# A minibinder for an AcrR family regulator

A tyrosine stood out on the helical target site, offering both a ring to pack against and a hydroxyl for hydrogen bonding. The target was an AcrR family DNA-binding transcriptional regulator from Actinomycetes, and the binder had 64 residues. All structures and changes in binding described here were predicted, not measured.

Target sequence: MTPATRRRGGDLEAAIFDAVFAQLETVGYRRLTMEGVAAAARTGKAALYRRWRSKDELITDALKHVLPEPPTAPATGRVREDMLQILRTLRDTLLACRGAAFRVLKEESDDGKGLVHEVVRERLSTPVRDLLFQALEDAAARGEIRPAAATRQVANVGPAVIVYHNLTEGGAITDDYLVSVVDGILMPMLRP

Starting binder: SEEKKKEIKELLEKIKELAPEDKNLEPYLGAGEVAEKVGGPDLGLDVLRAIYEYLKDRKEAEES

In silico complex, binder last:
Amino acid sequence: MTPATRRRGGDLEAAIFDAVFAQLETVGYRRLTMEGVAAAARTGKAALYRRWRSKDELITDALKHVLPEPPTAPATGRVREDMLQILRTLRDTLLACRGAAFRVLKEESDDGKGLVHEVVRERLSTPVRDLLFQALEDAAARGEIRPAAATRQVANVGPAVIVYHNLTEGGAITDDYLVSVVDGILMPMLRP
Amino acid sequence: SEEKKKEIKELLEKIKELAPEDKNLEPYLGAGEVAEKVGGPDLGLDVLRAIYEYLKDRKEAEES
Repeated sequence: MTPATRRRGGDLEAAIFDAVFAQLETVGYRRLTMEGVAAAARTGKAALYRRWRSKDELITDALKHVLPEPPTAPATGRVREDMLQILRTLRDTLLACRGAAFRVLKEESDDGKGLVHEVVRERLSTPVRDLLFQALEDAAARGEIRPAAATRQVANVGPAVIVYHNLTEGGAITDDYLVSVVDGILMPMLRP
Repeated sequence: SEEKKKEIKELLEKIKELAPEDKNLEPYLGAGEVAEKVGGPDLGLDVLRAIYEYLKDRKEAEES
């Protein structure tokens, strides 16, 4: 270790969170340990336990660090572009946590009621679904789509397809894939 | 609940009956099943109902 790798409190916290996501990516939720995170962050396990009593508390705070305040709705005046921008935000947020957000939920065994599930729902899942529903309502109001298609049920399809891809495929969620979801799955459901 | 899980299975079968050879069916079915695992039975039902209604309407339009 050189002096250049010493960290102040805020810098150490960011390094710990980066280590959390790196560990989730390499060893997964079940095998992630406080000791492993401490080693990856080049700090002692005692430093972690002063701040977090469990790995779930640590993972929750790491996710809060990268999950932004809910975004504002795009308003391009075209439902296709509005939906695509919202799904790009979902893709970019998944990238910021190295795809871990929904992977942890799949491995967590508390029936969707744990600390990690609640943070992901509050900071990512619910805002994205609300923005898509708003985009559908606005599109129906301007006559762009069938009014019957402006439902929460339809708004939930796009995120579910993207999360399915995240959980079943390796590699990045490309912009071409997002376009294929919007044009090949979502727009056909909306057309008059 | 066990009642909603049963409905999810029934919707999956109905979707397969409407589009038995659709090569794009796998993302639809996978999305519904993942939505159930991550967001609970209500989210899974929402996704599958939307897909079922779309495929049903598409089939009726093709037959007219």

The binder's second helix met that tyrosine, target Tyr164, while its third ran from target Asn156 to Met189. Each mutant was made from the template, meaning the best design so far, initially the starting binder. All mutations were in the binder.

Mutant 1. Val34→Phe/Ile51→Trp enlarged a valine resting on target Tyr164 and Leu167 and an isoleucine grazing Met189. Binding was predicted to be severely impaired. No reliable pose emerged, perhaps because one or both rings lacked room.

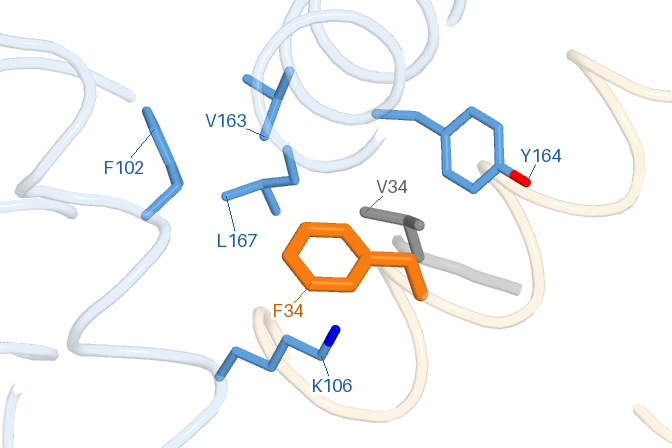
Val34→Phe near target Tyr164 and Leu167, with the old side chain gray, the new one orange and target residues blue. Throughout, dashed lines are the polar contacts of just the one model drawn; some don't hold up in repeat predictions, and the text doesn't count them.

Mutant 2. Glu33→Lys/Tyr54→Gln reversed a charge with no steady target partner and removed a ring lying on target Pro188 and Met189. This left a much weaker predicted binder, with no dependable placement. Losing the ring's nonpolar packing was a plausible cause, though the charge reversal could have contributed.

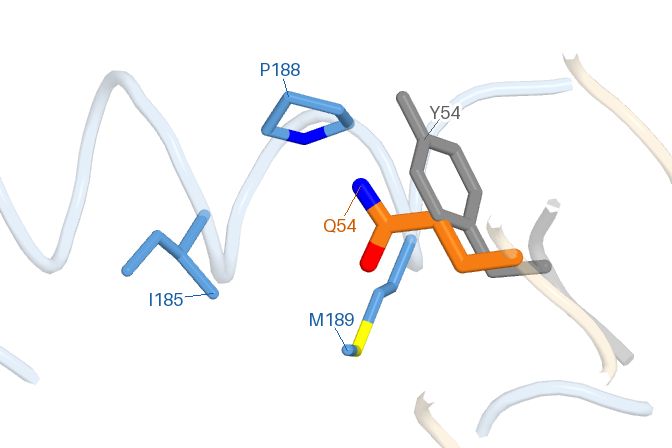
Tyr54→Gln near target Ile185, Pro188 and Met189.

Mutant 3. Ala31→Arg/Val34→Leu/Ala50→Arg/Ile51→Thr altered both contact helices. Binder Ala31 had faced target Ala160 and Val161, Val34 Tyr164 and Leu167, Ala50 Gln153 and Val154, and Ile51, faintly, Met189. The model said the interface weakened greatly and could not place the binder confidently. Long, charged arginines probably fitted poorly where methyl groups had sat.

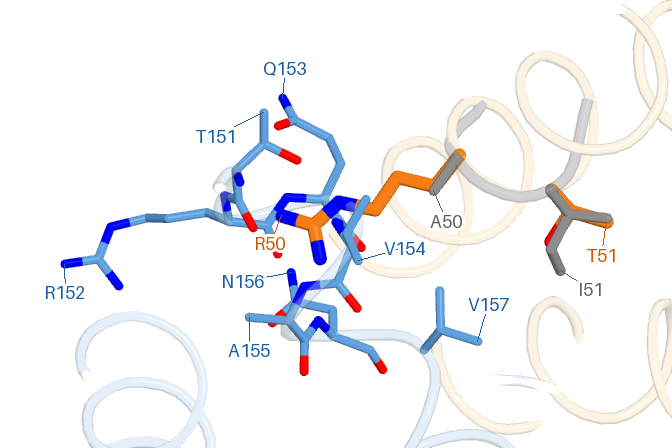
Ala50→Arg/Ile51→Thr laid onto the template's pose, near target Gln153, Val154 and Val157.

Mutant 4. Glu26→Asp/Leu43→Met shortened an acid hydrogen-bonded to target Tyr164 and replaced a leucine against Asn156. Predicted binding was impaired. Asp26 only brushed the tyrosine, Met43 lay against target Arg129, and binder Val47 lost target Ala160. Aspartate may have been too short for the hydrogen bond.

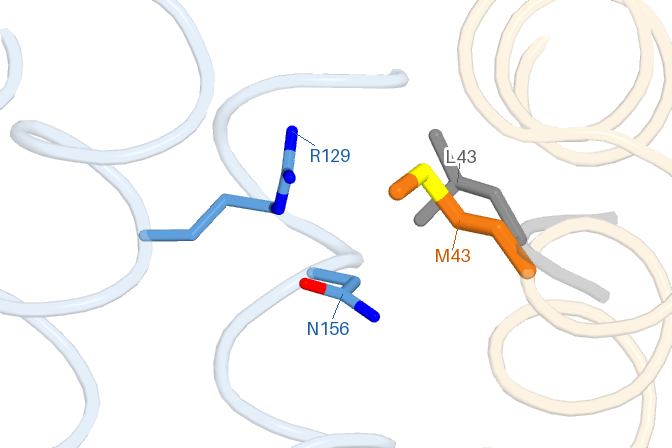
Leu43→Met beside target Arg129 and Asn156.

Mutant 5. Gly30→Asp/Val38→Ile changed a glycine skimming target Tyr164 and a valine that touched Phe102 and Leu105, with a backbone hydrogen bond to His117. The computed result was a far weaker binder. Ile38 met target Phe102, Lys106, Val163 and Leu167, while Asp30 took over binder Glu26's bond to Tyr164. Binder Asp57 gained a salt bridge to target Arg146, and Val47 lost Ala160. These exchanges did not explain so large a drop.

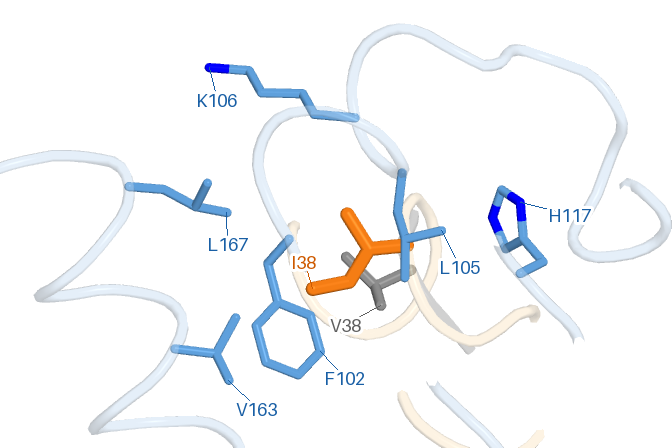
Val38→Ile among target Phe102, Leu105, Lys106 and Val163.

Mutant 6. Leu43→Phe/Tyr54→Ile replaced the third helix's contacts with target Asn156 at one end and Pro188 and Met189 at the other. The modelled interface weakened sharply, and the pose was uncertain. Isoleucine, like glutamine earlier, may have been a poor substitute for a flat ring.

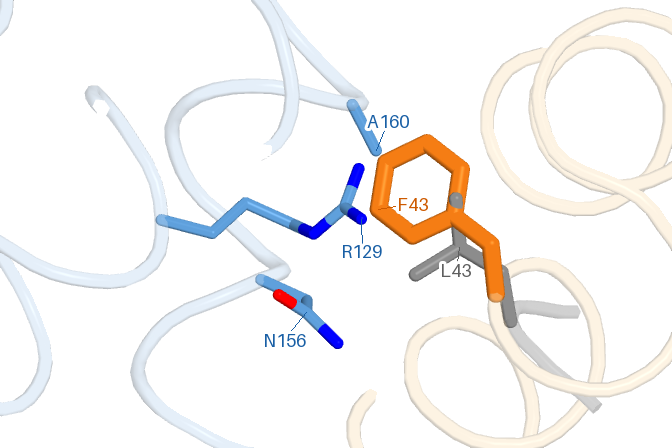
Leu43→Phe near target Arg129, Asn156 and Ala160.

Mutant 7. Pro27→Ala/Asp46→Trp changed a proline grazing target Val161 and Tyr164 and an aspartate that touched Gln153 and hydrogen-bonded to Asn156. Binding was predicted to suffer badly, and no convincing pose appeared. A bulky indole probably suited those two amides less than a small carboxylate did.

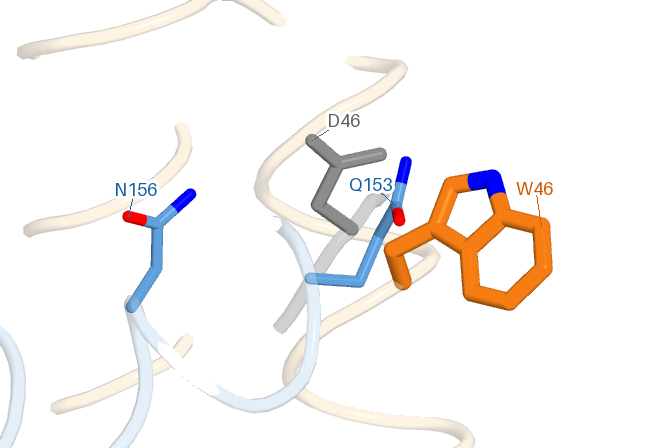
Asp46→Trp beside target Gln153 and Asn156.

Mutant 8. Glu26→Ala/Ile51→Leu removed the acid bonded to target Tyr164 and reshaped a side chain just reaching Met189. This left a weaker predicted binder. Ala26 had no steady partner while Leu51 kept the faint contact, pointing tentatively to the lost hydrogen bond.

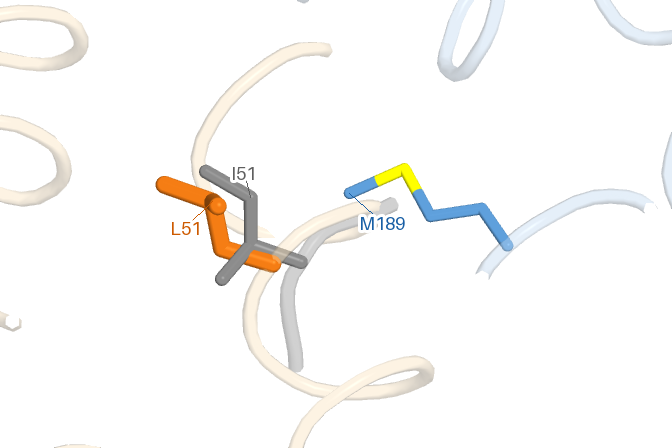
Ile51→Leu beside target Met189.

Mutant 9. Asn24→Tyr/Gly39→Met changed a loop residue and a second-helix glycine, neither in steady contact with the target. The model said the interface strengthened greatly, and this mutant became the template. Tyr24 lay on target Gly184 and Ile185, and Met39 reached Phe102, Pro159, Ala160 and Val163. Binder Val38 gained target Lys106, though Leu43 left Asn156. Burying more nonpolar surface probably helped, but neither mutation was tested alone.

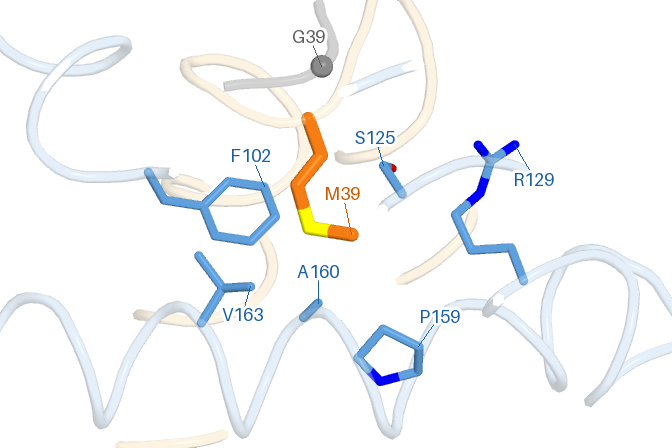
Gly39→Met among target Phe102, Pro159, Ala160 and Val163.

Mutant 10. Asp46→Tyr/Arg49→Gln replaced the aspartate against target Gln153 and an arginine without a steady target partner. Predicted binding was heavily impaired, and the placement was unreliable. This again suggested that a large ring did not suit position 46.

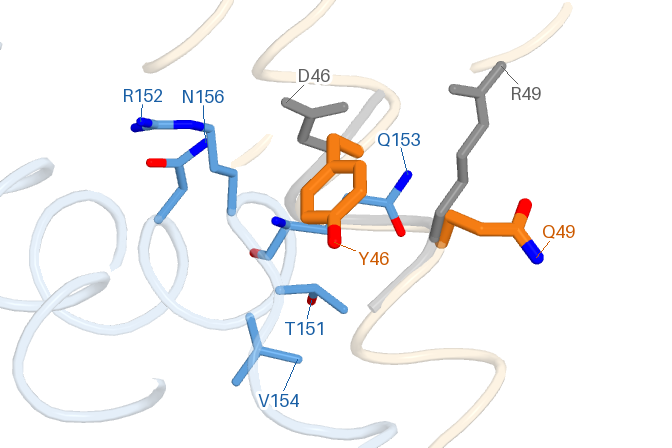
Asp46→Tyr/Arg49→Gln laid onto the template's pose, near target Gln153 and Asn156.

Mutant 11. Val34→Tyr/Val38→Phe enlarged two valines, the first on target Val163, Tyr164 and Leu167, the second on Phe102, Leu105 and Lys106. The binder was expected to be weaker. Tyr34 kept only Tyr164, Phe38 held nothing steadily, and binder Glu26 lost its hydrogen bond. The rings may have displaced the helix, outweighing new bonds from binder Tyr24 to the target backbone.

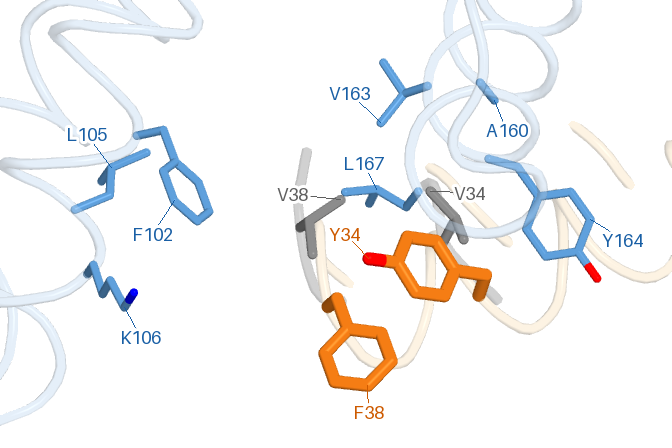
Val34→Tyr/Val38→Phe near target Phe102, Leu105, Tyr164 and Leu167.

Mutant 12. Ala31→Val/Val34→Ala/Val47→Leu/Tyr54→His changed four packing residues. Ala31 and Val47 had shared target Ala160, Val34 had met Tyr164, and Tyr54 had covered Pro188 and Met189. The modelled interface was much weaker, with no trustworthy pose. Central crowding and lost packing on either side were both possible causes.

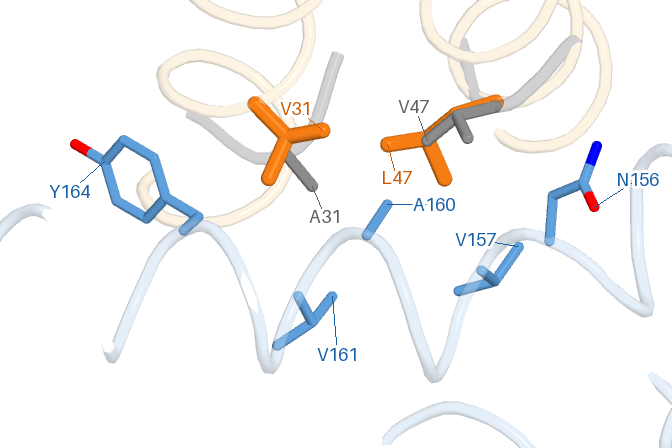
Ala31→Val/Val47→Leu near target Val157, Ala160 and Val161.

Mutant 13. Glu26→Asp/Ala31→Ile/Leu43→Gln/Ile51→Ala altered residues touching target Tyr164, Ala160, Arg129 and Val157, respectively. Computed binding was severely impaired, and the pose was unresolved. Like arginine and valine, isoleucine may have been too large for position 31, although none was tried alone.

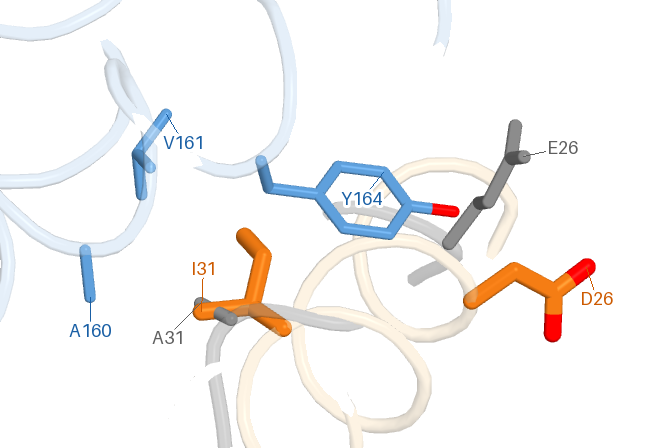
Glu26→Asp/Ala31→Ile near target Ala160, Val161 and Tyr164.

Mutant 14. Met39→Tyr/Asp46→Val replaced the methionine in the patch around target Phe102 and the aspartate on Gln153. This left a far weaker predicted binder. Tyr39 lay on target Arg129 instead, Val46 kept Gln153, and binder Val38 lost Leu105 and Lys106. The rigid ring may have disturbed nearby packing, though losing the acid could also have mattered.

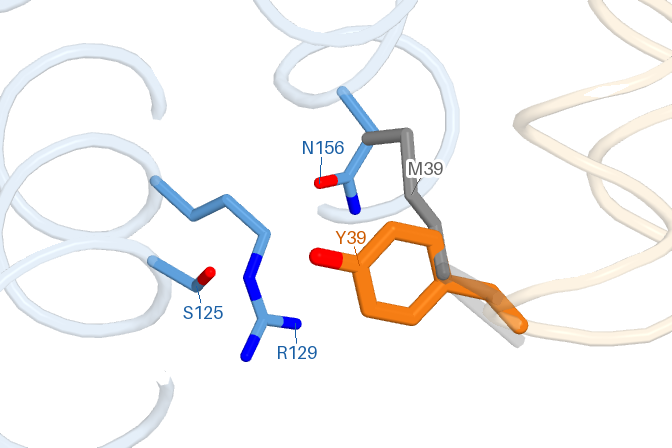
Met39→Tyr, with the old binder laid onto the new pose, near target Ser125, Arg129 and Asn156.

Mutant 15. Lys37→Ser/Val38→Ile/Met39→Asn/Leu43→Ala changed a lysine grazing target Lys106, two residues on Phe102 and a leucine on Arg129. The model said the interface was about as strong as before, and the template was retained. Ile38 held target Phe102 and Leu105, Ser37 and Asn39 made only glancing contacts, and Ala43 had no steady partner. The contacts did not explain this tolerance, which hinted that binder Tyr24 supplied much of the earlier gain.

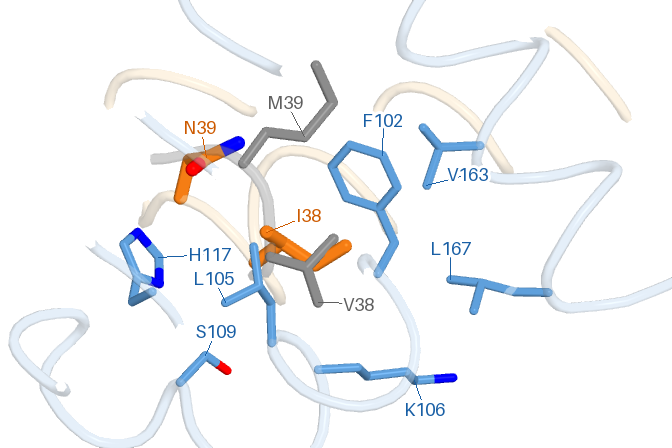
Val38→Ile/Met39→Asn near target Phe102, Leu105 and His117.

Mutant 16. Gly30→Val/Val34→Leu/Met39→Asp/Leu43→Ala altered two residues beside target Tyr164, the methionine on Phe102 and the leucine on Arg129. Binding was predicted to fall steeply, with no reliable pose. Since Ala43 and a neutral, polar Asn39 had been tolerated, crowding near the tyrosine or a charge in the nonpolar patch seemed likelier causes.

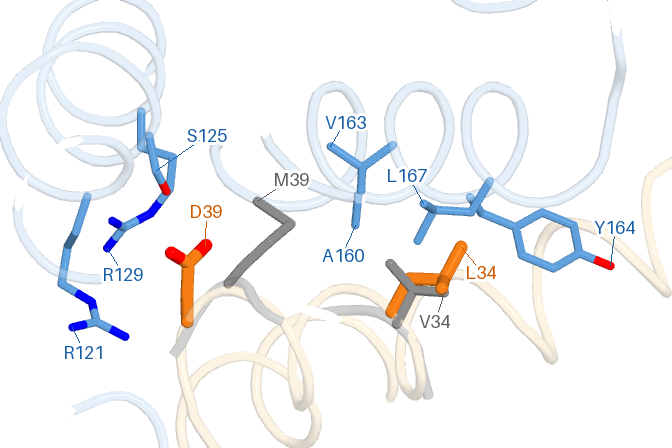
Val34→Leu/Met39→Asp laid onto the template's pose, near target Arg129, Val163 and Tyr164.

Mutant 17. Gly30→Ala/Val34→Glu changed the glycine skimming target Tyr164 and the valine on Val163, Tyr164 and Leu167. The predicted binder was much weaker and could not be placed with confidence. Burying a carboxylate there was probably costly, and the added methyl at position 30 may have lacked room.

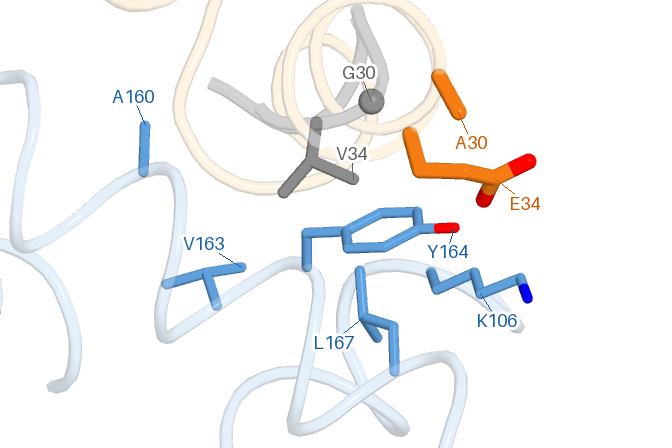
Gly30→Ala/Val34→Glu near target Val163, Tyr164 and Leu167.

Mutant 18. Pro27→Thr/Val34→Thr/Leu43→Val/Arg49→His replaced the proline grazing target Val161, the valine on Tyr164, the leucine on Arg129 and an arginine with no steady contact. The model said the interface strengthened, and this mutant became the template. Thr27 settled on target Val161, Thr34 kept only Tyr164, Val43 touched Arg129 and Asn156, and His49 brushed Gln153. Binder Glu26 and Tyr28 lost target Tyr164 and Ile185, respectively. New packing may have outweighed these losses, with threonine preserving valine's shape, but no single mutation could be credited.

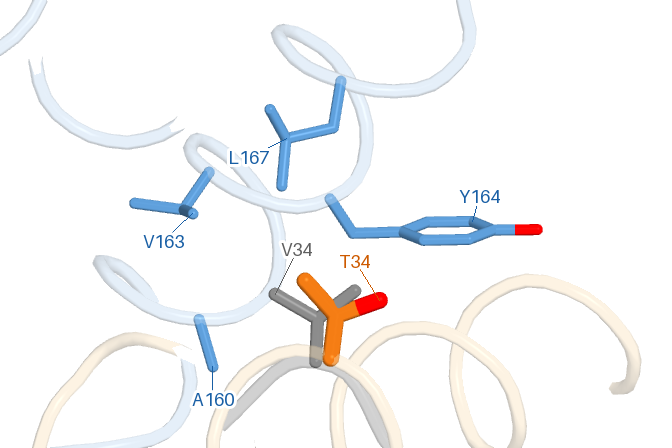
Val34→Thr near target Ala160, Val163, Tyr164 and Leu167.

Mutant 18 was the best design overall and was predicted to bind far better than the start. It carried Asn24→Tyr/Pro27→Thr/Val34→Thr/Gly39→Met/Leu43→Val/Arg49→His.

Final binder: SEEKKKEIKELLEKIKELAPEDKYLETYLGAGETAEKVMGPDVGLDVLHAIYEYLKDRKEAEES

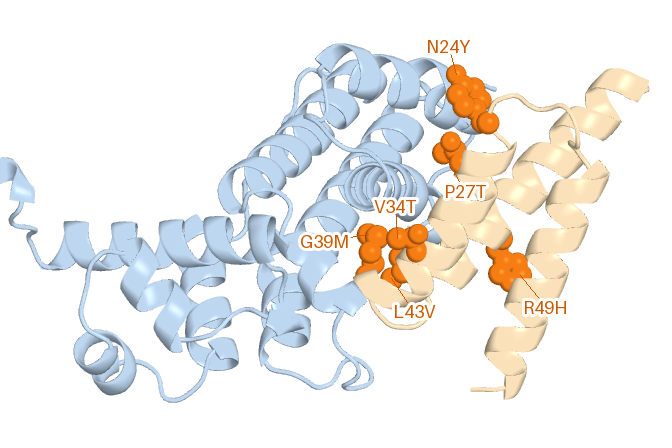
The final complex, with the target pale blue, the binder pale orange and side chains that differ from the start as orange spheres.

The predictions favored compact binder side chains at the center: Ala31 and Val47 around target Ala160, Ala50 on Gln153 and Val154, valine or threonine at 34 against Tyr164, and Val38 on Phe102 and Leu105. At the edge they favored rings, with binder Tyr24 on target Gly184 and Ile185 and Tyr54 on Pro188 and Met189. Binder Asp46 suited the target's Gln153 and Asn156 amides, while Thr27 and Val43 added packing. Binder Met39 filled a nonpolar patch, though neither it nor the Glu26 hydrogen bond appeared indispensable.

The predictions disfavored enlarging binder positions 30, 31 or 50, placing rings at 34, 38, 39 or 46, placing acids at 34 or 39, and replacing Tyr54. Because every mutant combined mutations, each of these preferences remained an inference.